# Mutational analysis of a minibinder against a transcriptional repressor

The target is a transcriptional repressor, or possibly one domain of it, from a bacterium of the FCB group.

Target sequence: MNKEVVRKVLVEKGLKVTPQRLVVINTLNEIQNHPTAEKIIEYIKKNHPNIAVGTIYRTLETFVENGIIKKVKTEKDVMRYDVVTDHHHHLYCNECDYIENYFDDELDQLLMDYFKSKKLPEFNIREINLQIVGSYNPHKQKQG

The site combines helical segments and adjoining loops, and faces two helices of an 83-residue minibinder. All structures and binding outcomes described here come from computational prediction, not from measurement.

Starting binder sequence: LKELEEAVDFLEDVLAELLWPHMDVVALYKASSDKDIRRIAKRTIRELESMKKTVDEALMIVWNRLMAARRAAKAGGGGHHHQ

Predicted complex (target, then binder):
């Protein structure tokens, strides 16, 4: 993602372009694989030690509130961040803690058709998000 | 709640106005061989970092108050029960 696209995303969401916001959003685009706040902080402090940890946390919350990123929960009680906001599912390895985005329009249609036939009383489905738990052979990142 | 949100927004702007020139003065320091320019740049960097530290501390205080106020508003909106 180039610098002009990043700036445009901030402006479109009503956020002023600031150095601290640019650093955080660029970091999110460079770190793949749904990083934790801890991983984001480690990366930023290595390259931008003058940005306070509190600033990083505050910026992540602002980005979540404005729909720039999403929080992702796993079976572990450690929050992850996802820069992909389009609807999708997750493949989650509960052995190595790797998360992969899974896009499948046919699955989405199947799920909506299924619940349409169930006629859920007094409930309107907005979206269905699956977390599909399993493991990779071989693992995609080190365990532990 | 609105007052705390506006204070955070204001302090974020102040932080940005310290970070932009900090980057520029560091670049000046690294690019210059003139001893007077380097001395002035180094002093300017220290002063910007000192002001940034004060703003960081203010942001921590105001942000923590905002988060607490948001939690209290959520809890109050969800329940009417008392002893």

Initially, the binder's first helix lies against target T18, P19 and Q20 and forms salt bridges to K16 and R58. Its second helix meets target N50, A52, R58, E61 and E65. Mutations are always in the binder, and each variant is compared with the baseline, the best design up to that point.

## 1. Positions 12 and 20

Mutating E to Y at position 12 and W to A at position 20 is predicted to be strongly deleterious. In the baseline, binder E12 hydrogen-bonds to target Q20 and pairs with R58, while binder W20 covers target T18 and P19. The variant cannot be placed reliably, and either the lost charge or the lost aromatic surface could be responsible.

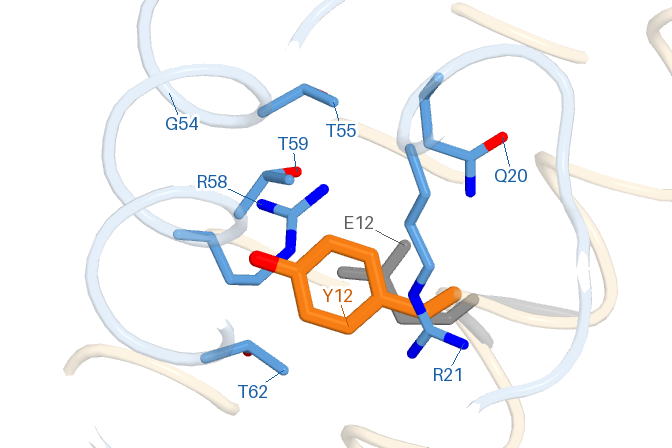
E to Y at position 12 near target Q20 and R58, with the variant laid onto the baseline pose, the old side chain gray, the new one orange and target residues blue. Here and below, any dashes link polar atoms that lie close in one sampled model; only those that persist from model to model count as bonds in the text.

## 2. Positions 19 and 56

A variant with L to M at position 19 and D to E at position 56 ranks lower. Binder L19 normally rests against target P19 and Q20, and binder D56 against target A52. Both mutations are conservative, and without a dependable pose the contacts offer no explanation.

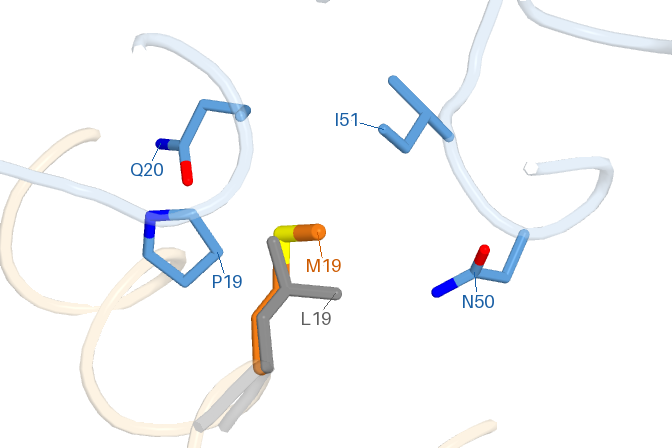
L to M at position 19, with target P19, Q20, N50 and I51.

## 3. Positions 19, 40 and 70

Together, L to I at position 19, I to A at position 40 and R to K at position 70 are expected to reduce affinity sharply. They alter the binder's contact with target P19 and Q20, a second-helix residue with no persistent target contact, and the salt-bridge partner of target E65, respectively. The resulting pose is uncertain, and no single mutation can be blamed.

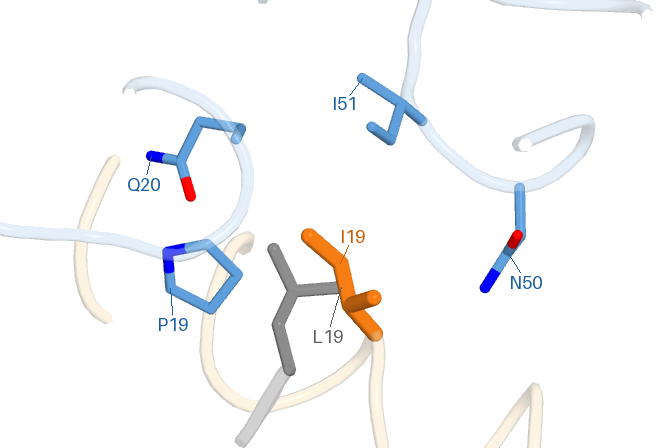
L to I at position 19, beside target P19, Q20, N50 and I51.

## 4. Positions 13 and 52

Changing D to W at position 13 and K to N at position 52 is predicted to be deleterious. Tryptophan cannot reproduce the salt bridge from binder D13 to target K16, and asparagine may be too short to reach the backbone of target N50 as binder K52 does. These remain inferences, since no reliable complex emerges.

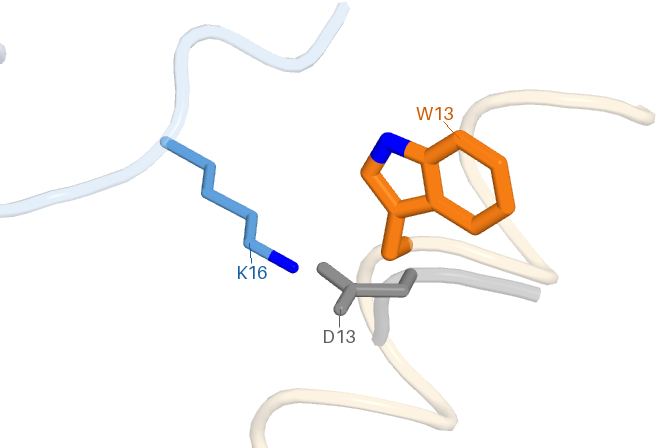
D to W at position 13, with target K16.

## 5. Positions 15 and 20

With L to N at position 15 and W to I at position 20, the design ranks far lower. Binder L15 lies against target Q20 in the baseline, and binder W20 spreads over target T18 and P19. The variant has no trustworthy pose, plausibly because both mutations shrink the first helix's nonpolar face.

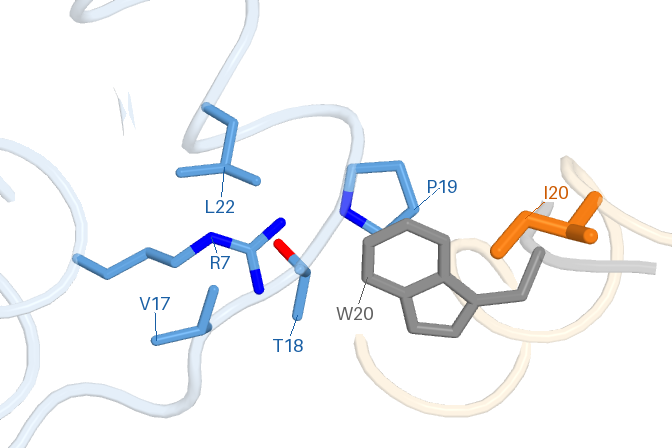
W to I at position 20, near target T18, P19 and L22.

## 6. Positions 15, 59 and 63

The combination of L to R at position 15, L to K at position 59 and W to S at position 63 is expected to reduce affinity greatly. Binder L59 and W63 both lie against target R58, and binder L15 against target Q20. Losing this hydrophobic surface while adding positive charge near an arginine may explain why no convincing pose is found. The starting design remains the baseline.

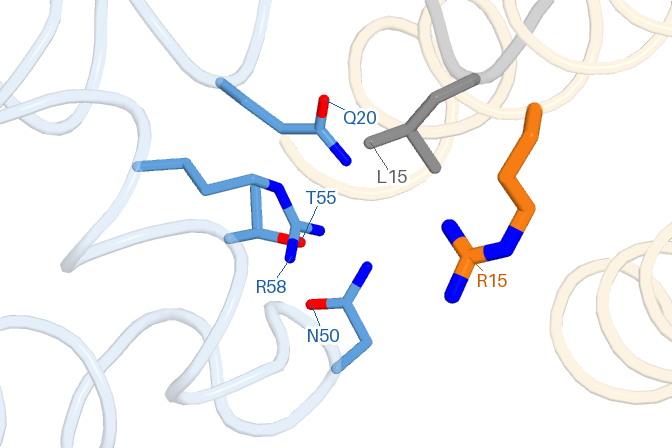
L to R at position 15, with target Q20, T55 and R58.

## 7. Positions 49 and 52

Introducing E to G at position 49 and K to I at position 52 is predicted to be beneficial. Binder residue 49 makes no lasting target contact in either form. Binder I52 only grazes target N50, giving up the lysine's hydrogen bond to its backbone, while binder W20 gains contact with target L22. The binder may seat itself better overall, although the local contacts do not explain the gain. Both mutations are carried forward.

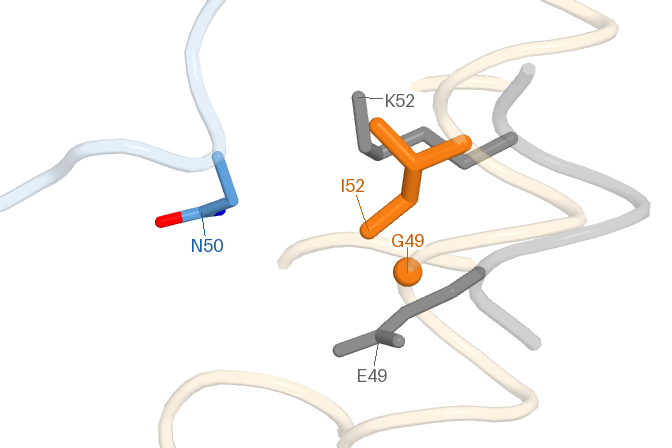
K to I at position 52 and E to G at position 49, with target N50.

## 8. Positions 16, 19 and 20

The variant carrying A to Q at position 16, L to V at position 19 and W to S at position 20 ranks lower. All three original binder residues touch target P19. After mutation the pose moves: binder Q16 hydrogen-bonds to target Q20, and binder V19 and S20 lie near target N50, the serine only marginally. New polar contacts, including a salt bridge from binder D9 to target R21, apparently fail to replace the nonpolar cover over P19.

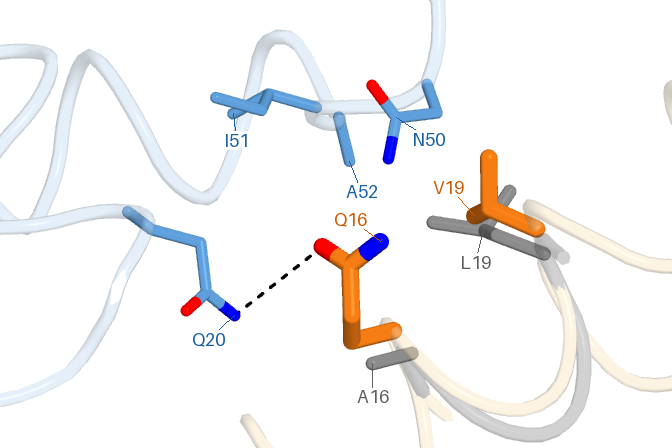
L to V at position 19 and A to Q at position 16 near target Q20 and N50, with the old binder laid onto the new pose.

## 9. Position 59

On its own, L to D at position 59 is predicted to be deleterious. The aspartate keeps the leucine's contact with target R58 and adds a salt bridge, and binder D56 also pairs with that arginine. However, binder L15 loses contact with target Q20. A nonpolar neighbor may suit this side of R58 better than another carboxylate, which is costly to strip of water.

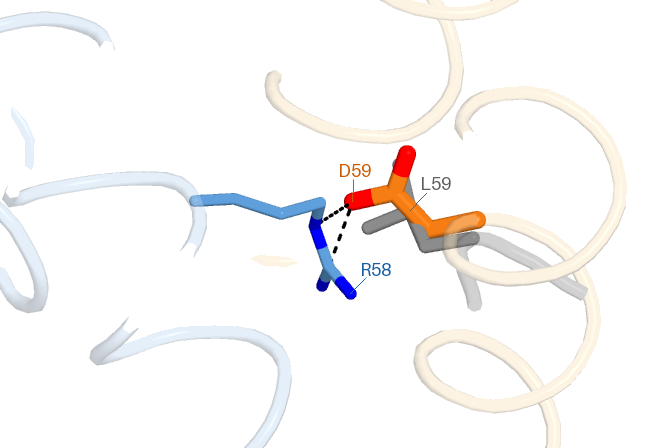
L to D at position 59, with target R58.

## 10. Position 15

Replacing L with E at position 15 is expected to reduce affinity. Where the leucine simply rests against target Q20, the glutamate hydrogen-bonds to target Q20 and T55. Binder E12 loses its own bond to Q20, which suggests that the two carboxylates compete for one partner.

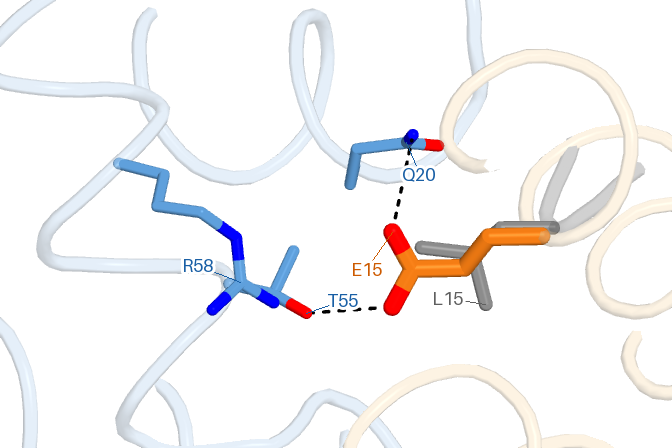
L to E at position 15, among target Q20, T55 and R58.

## 11. Position 12

The single mutation E to F at position 12 ranks much lower. The ring contacts target T18, Q20 and R21, and a backbone hydrogen bond to Q20 is present, but the salt bridge to target R58 disappears. So do the contacts of binder D13 with target K16 and binder L15 with target Q20. Added bulk seems a poor substitute for the glutamate's charge.

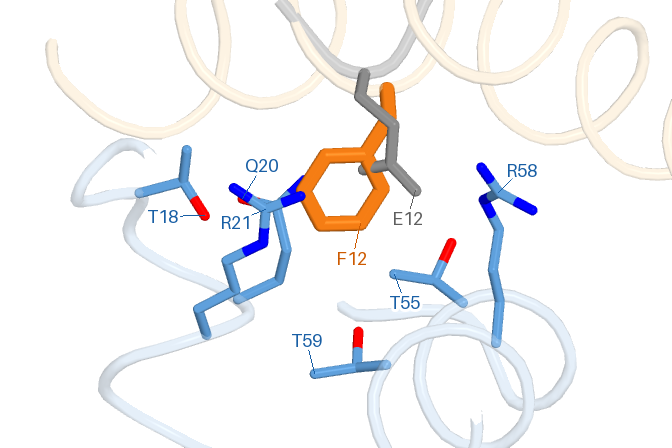
E to F at position 12, with target T18, Q20, R21 and R58.

## 12. Position 12

Mutating E to R at position 12 is predicted to be highly deleterious. The variant yields no dependable pose, and the reversed charge would probably repel target R58, the glutamate's partner. Tyrosine, phenylalanine and arginine all lack a carboxylate, which points to a need for negative charge here.

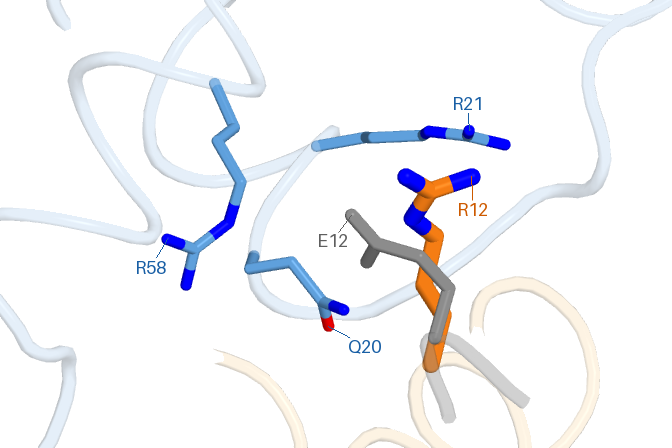
E to R at position 12, near target Q20, R21 and R58.

## 13. Position 22

Substituting H with D at position 22 is expected to enhance affinity. The histidine merely touches target N50, whereas the aspartate also hydrogen-bonds to it, as suits a carboxylate beside an amide. Binder L15 now meets target T55, binder L19 reaches target I51, and binder M23 reaches target V23. The new bond may settle the first helix more closely into the site. This variant becomes the baseline.

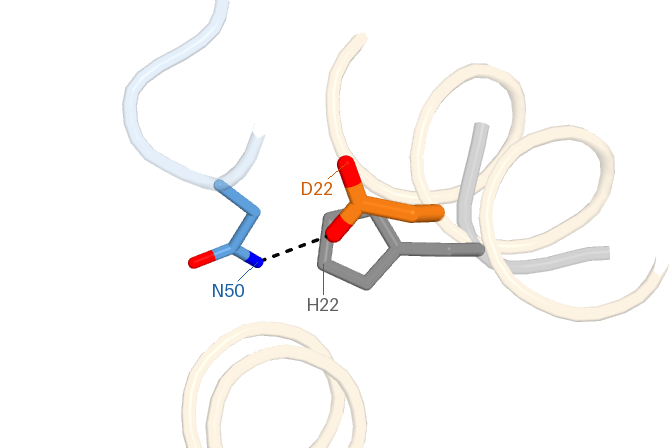
H to D at position 22, with target N50.

## 14. Positions 26, 51 and 56

A variant combining V to I at position 26, M to K at position 51 and D to E at position 56 ranks higher. Binder I26 brushes target N47, H48 and P49, while binder residue 51 still makes no stable target contact. In the current baseline, binder D56 already touches target A52, hydrogen-bonds to T55 and pairs with R58. The longer glutamate keeps these interactions and also reaches target G54. The extra reach at positions 26 and 56 may help, but no mutation is isolated, and all three are retained.

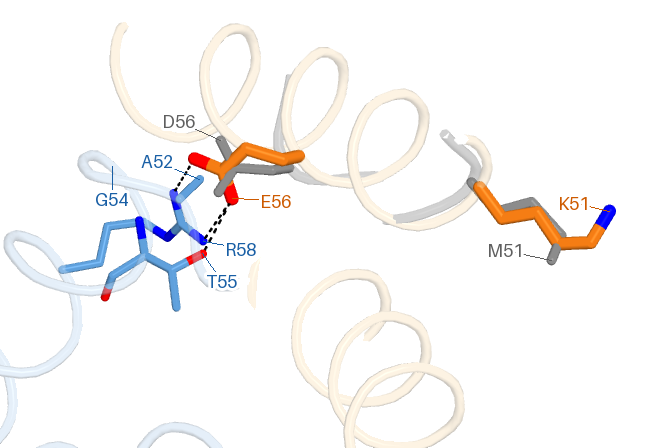
D to E at position 56 and M to K at position 51, with target A52, G54, T55 and R58.

## 15. Positions 19, 34 and 70

Making L to I at position 19, D to S at position 34 and R to K at position 70 is predicted to be neutral. Binder I19 preserves the contacts with target P19, Q20 and I51, loop residue 34 has no steady partner, and binder residue 70 only skims target E65 in either form. Small gains and losses elsewhere appear to cancel, and the baseline is unchanged. The mutations at 19 and 70 also occur in variant 3, whose decline may therefore reflect A40 or the earlier background.

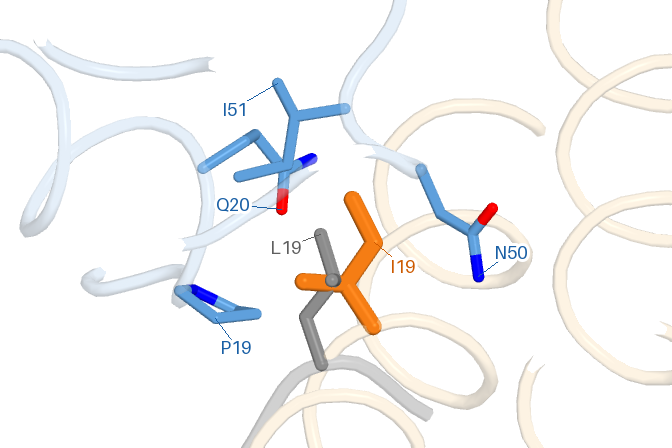
L to I at position 19, facing target P19, Q20, N50 and I51.

## 16. Positions 15 and 19

Pairing L to M at position 15 with L to N at position 19 is expected to reduce affinity substantially. The pose shifts, leaving binder M15 only faintly in touch with target T55. Binder N19 grazes target Q20 and no longer meets P19 or I51, and binder E12 loses its bonds to target Q20 and R58. A polar amide probably fits poorly between proline and isoleucine, though the methionine may contribute.

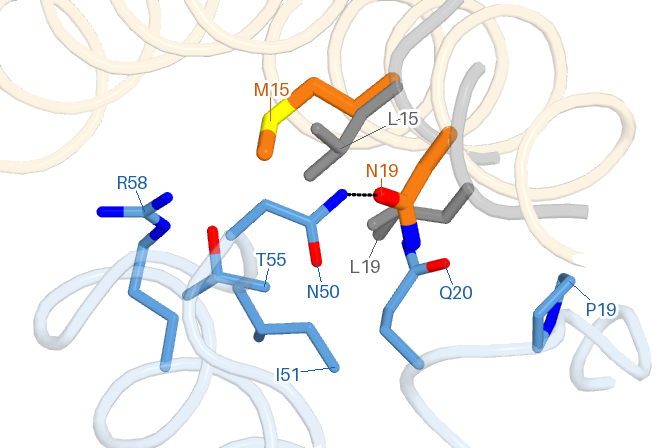
L to N at position 19 and L to M at position 15, with target P19, Q20, I51 and T55.

## 17. Position 22

Reverting D to H at position 22 ranks far lower. The histidine stays against target N50 but lacks the hydrogen bond, and the contacts of binder L15, L19 and M23 with target T55, I51 and V23, respectively, all vanish. Binder L15 returns to target Q20. This mirrors variant 13 and supports the inference that D22 positions the helix.

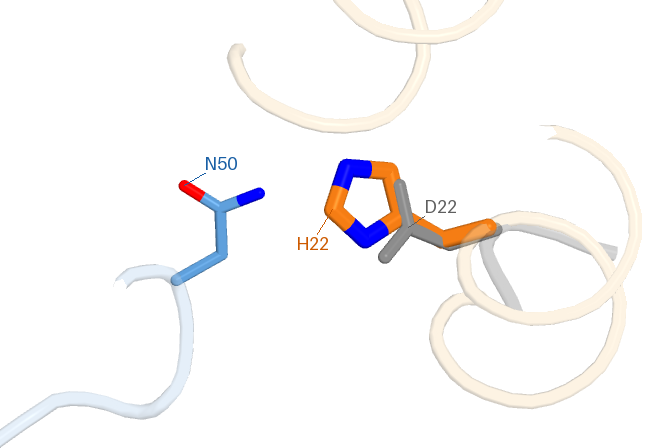
D to H at position 22 beside target N50, with the old binder laid onto the new pose.

## The final design and the target's preferences

The best design is variant 14, which ranks far higher than the start and has a confidently predicted interface. It carries D22, I26, G49, K51, I52 and E56.

Final binder sequence: LKELEEAVDFLEDVLAELLWPDMDVIALYKASSDKDIRRIAKRTIRELGSKIKTVEEALMIVWNRLMAARRAAKAGGGGHHHQ

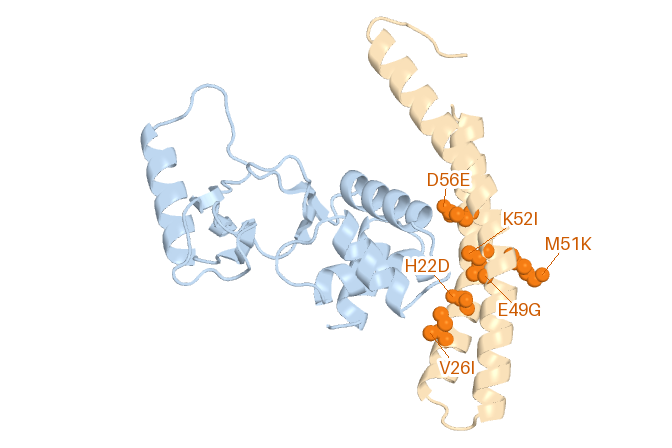
The final complex, with the target pale blue, the binder pale orange and side chains that differ from the start as orange spheres.

The predictions favor a nonpolar first-helix face bounded by acidic residues. Single mutations give the clearest support to binder E12, which engages target Q20 and R58, and binder D22, which hydrogen-bonds to target N50. Between them, binder L15, A16, L19 and W20, joined by M23, cover target T18, P19, L22, V23, I51 and T55. Isoleucine appears acceptable at position 19 in the final background.

On the second helix, the predictions favor an acid at binder position 56 for target T55 and R58, and leucine at 59 against R58. Binder W63 also lies against R58, and binder D13 pairs with target K16, but neither is tested alone.

The changes to avoid, according to the predictions, are aromatic or basic residues at binder position 12, histidine at 22, acids at 15 or 59, and combinations that shrink W20 or make position 19 polar. Extra hydrogen bonds and salt bridges are not expected to help when they displace nonpolar contacts or compete with existing partners.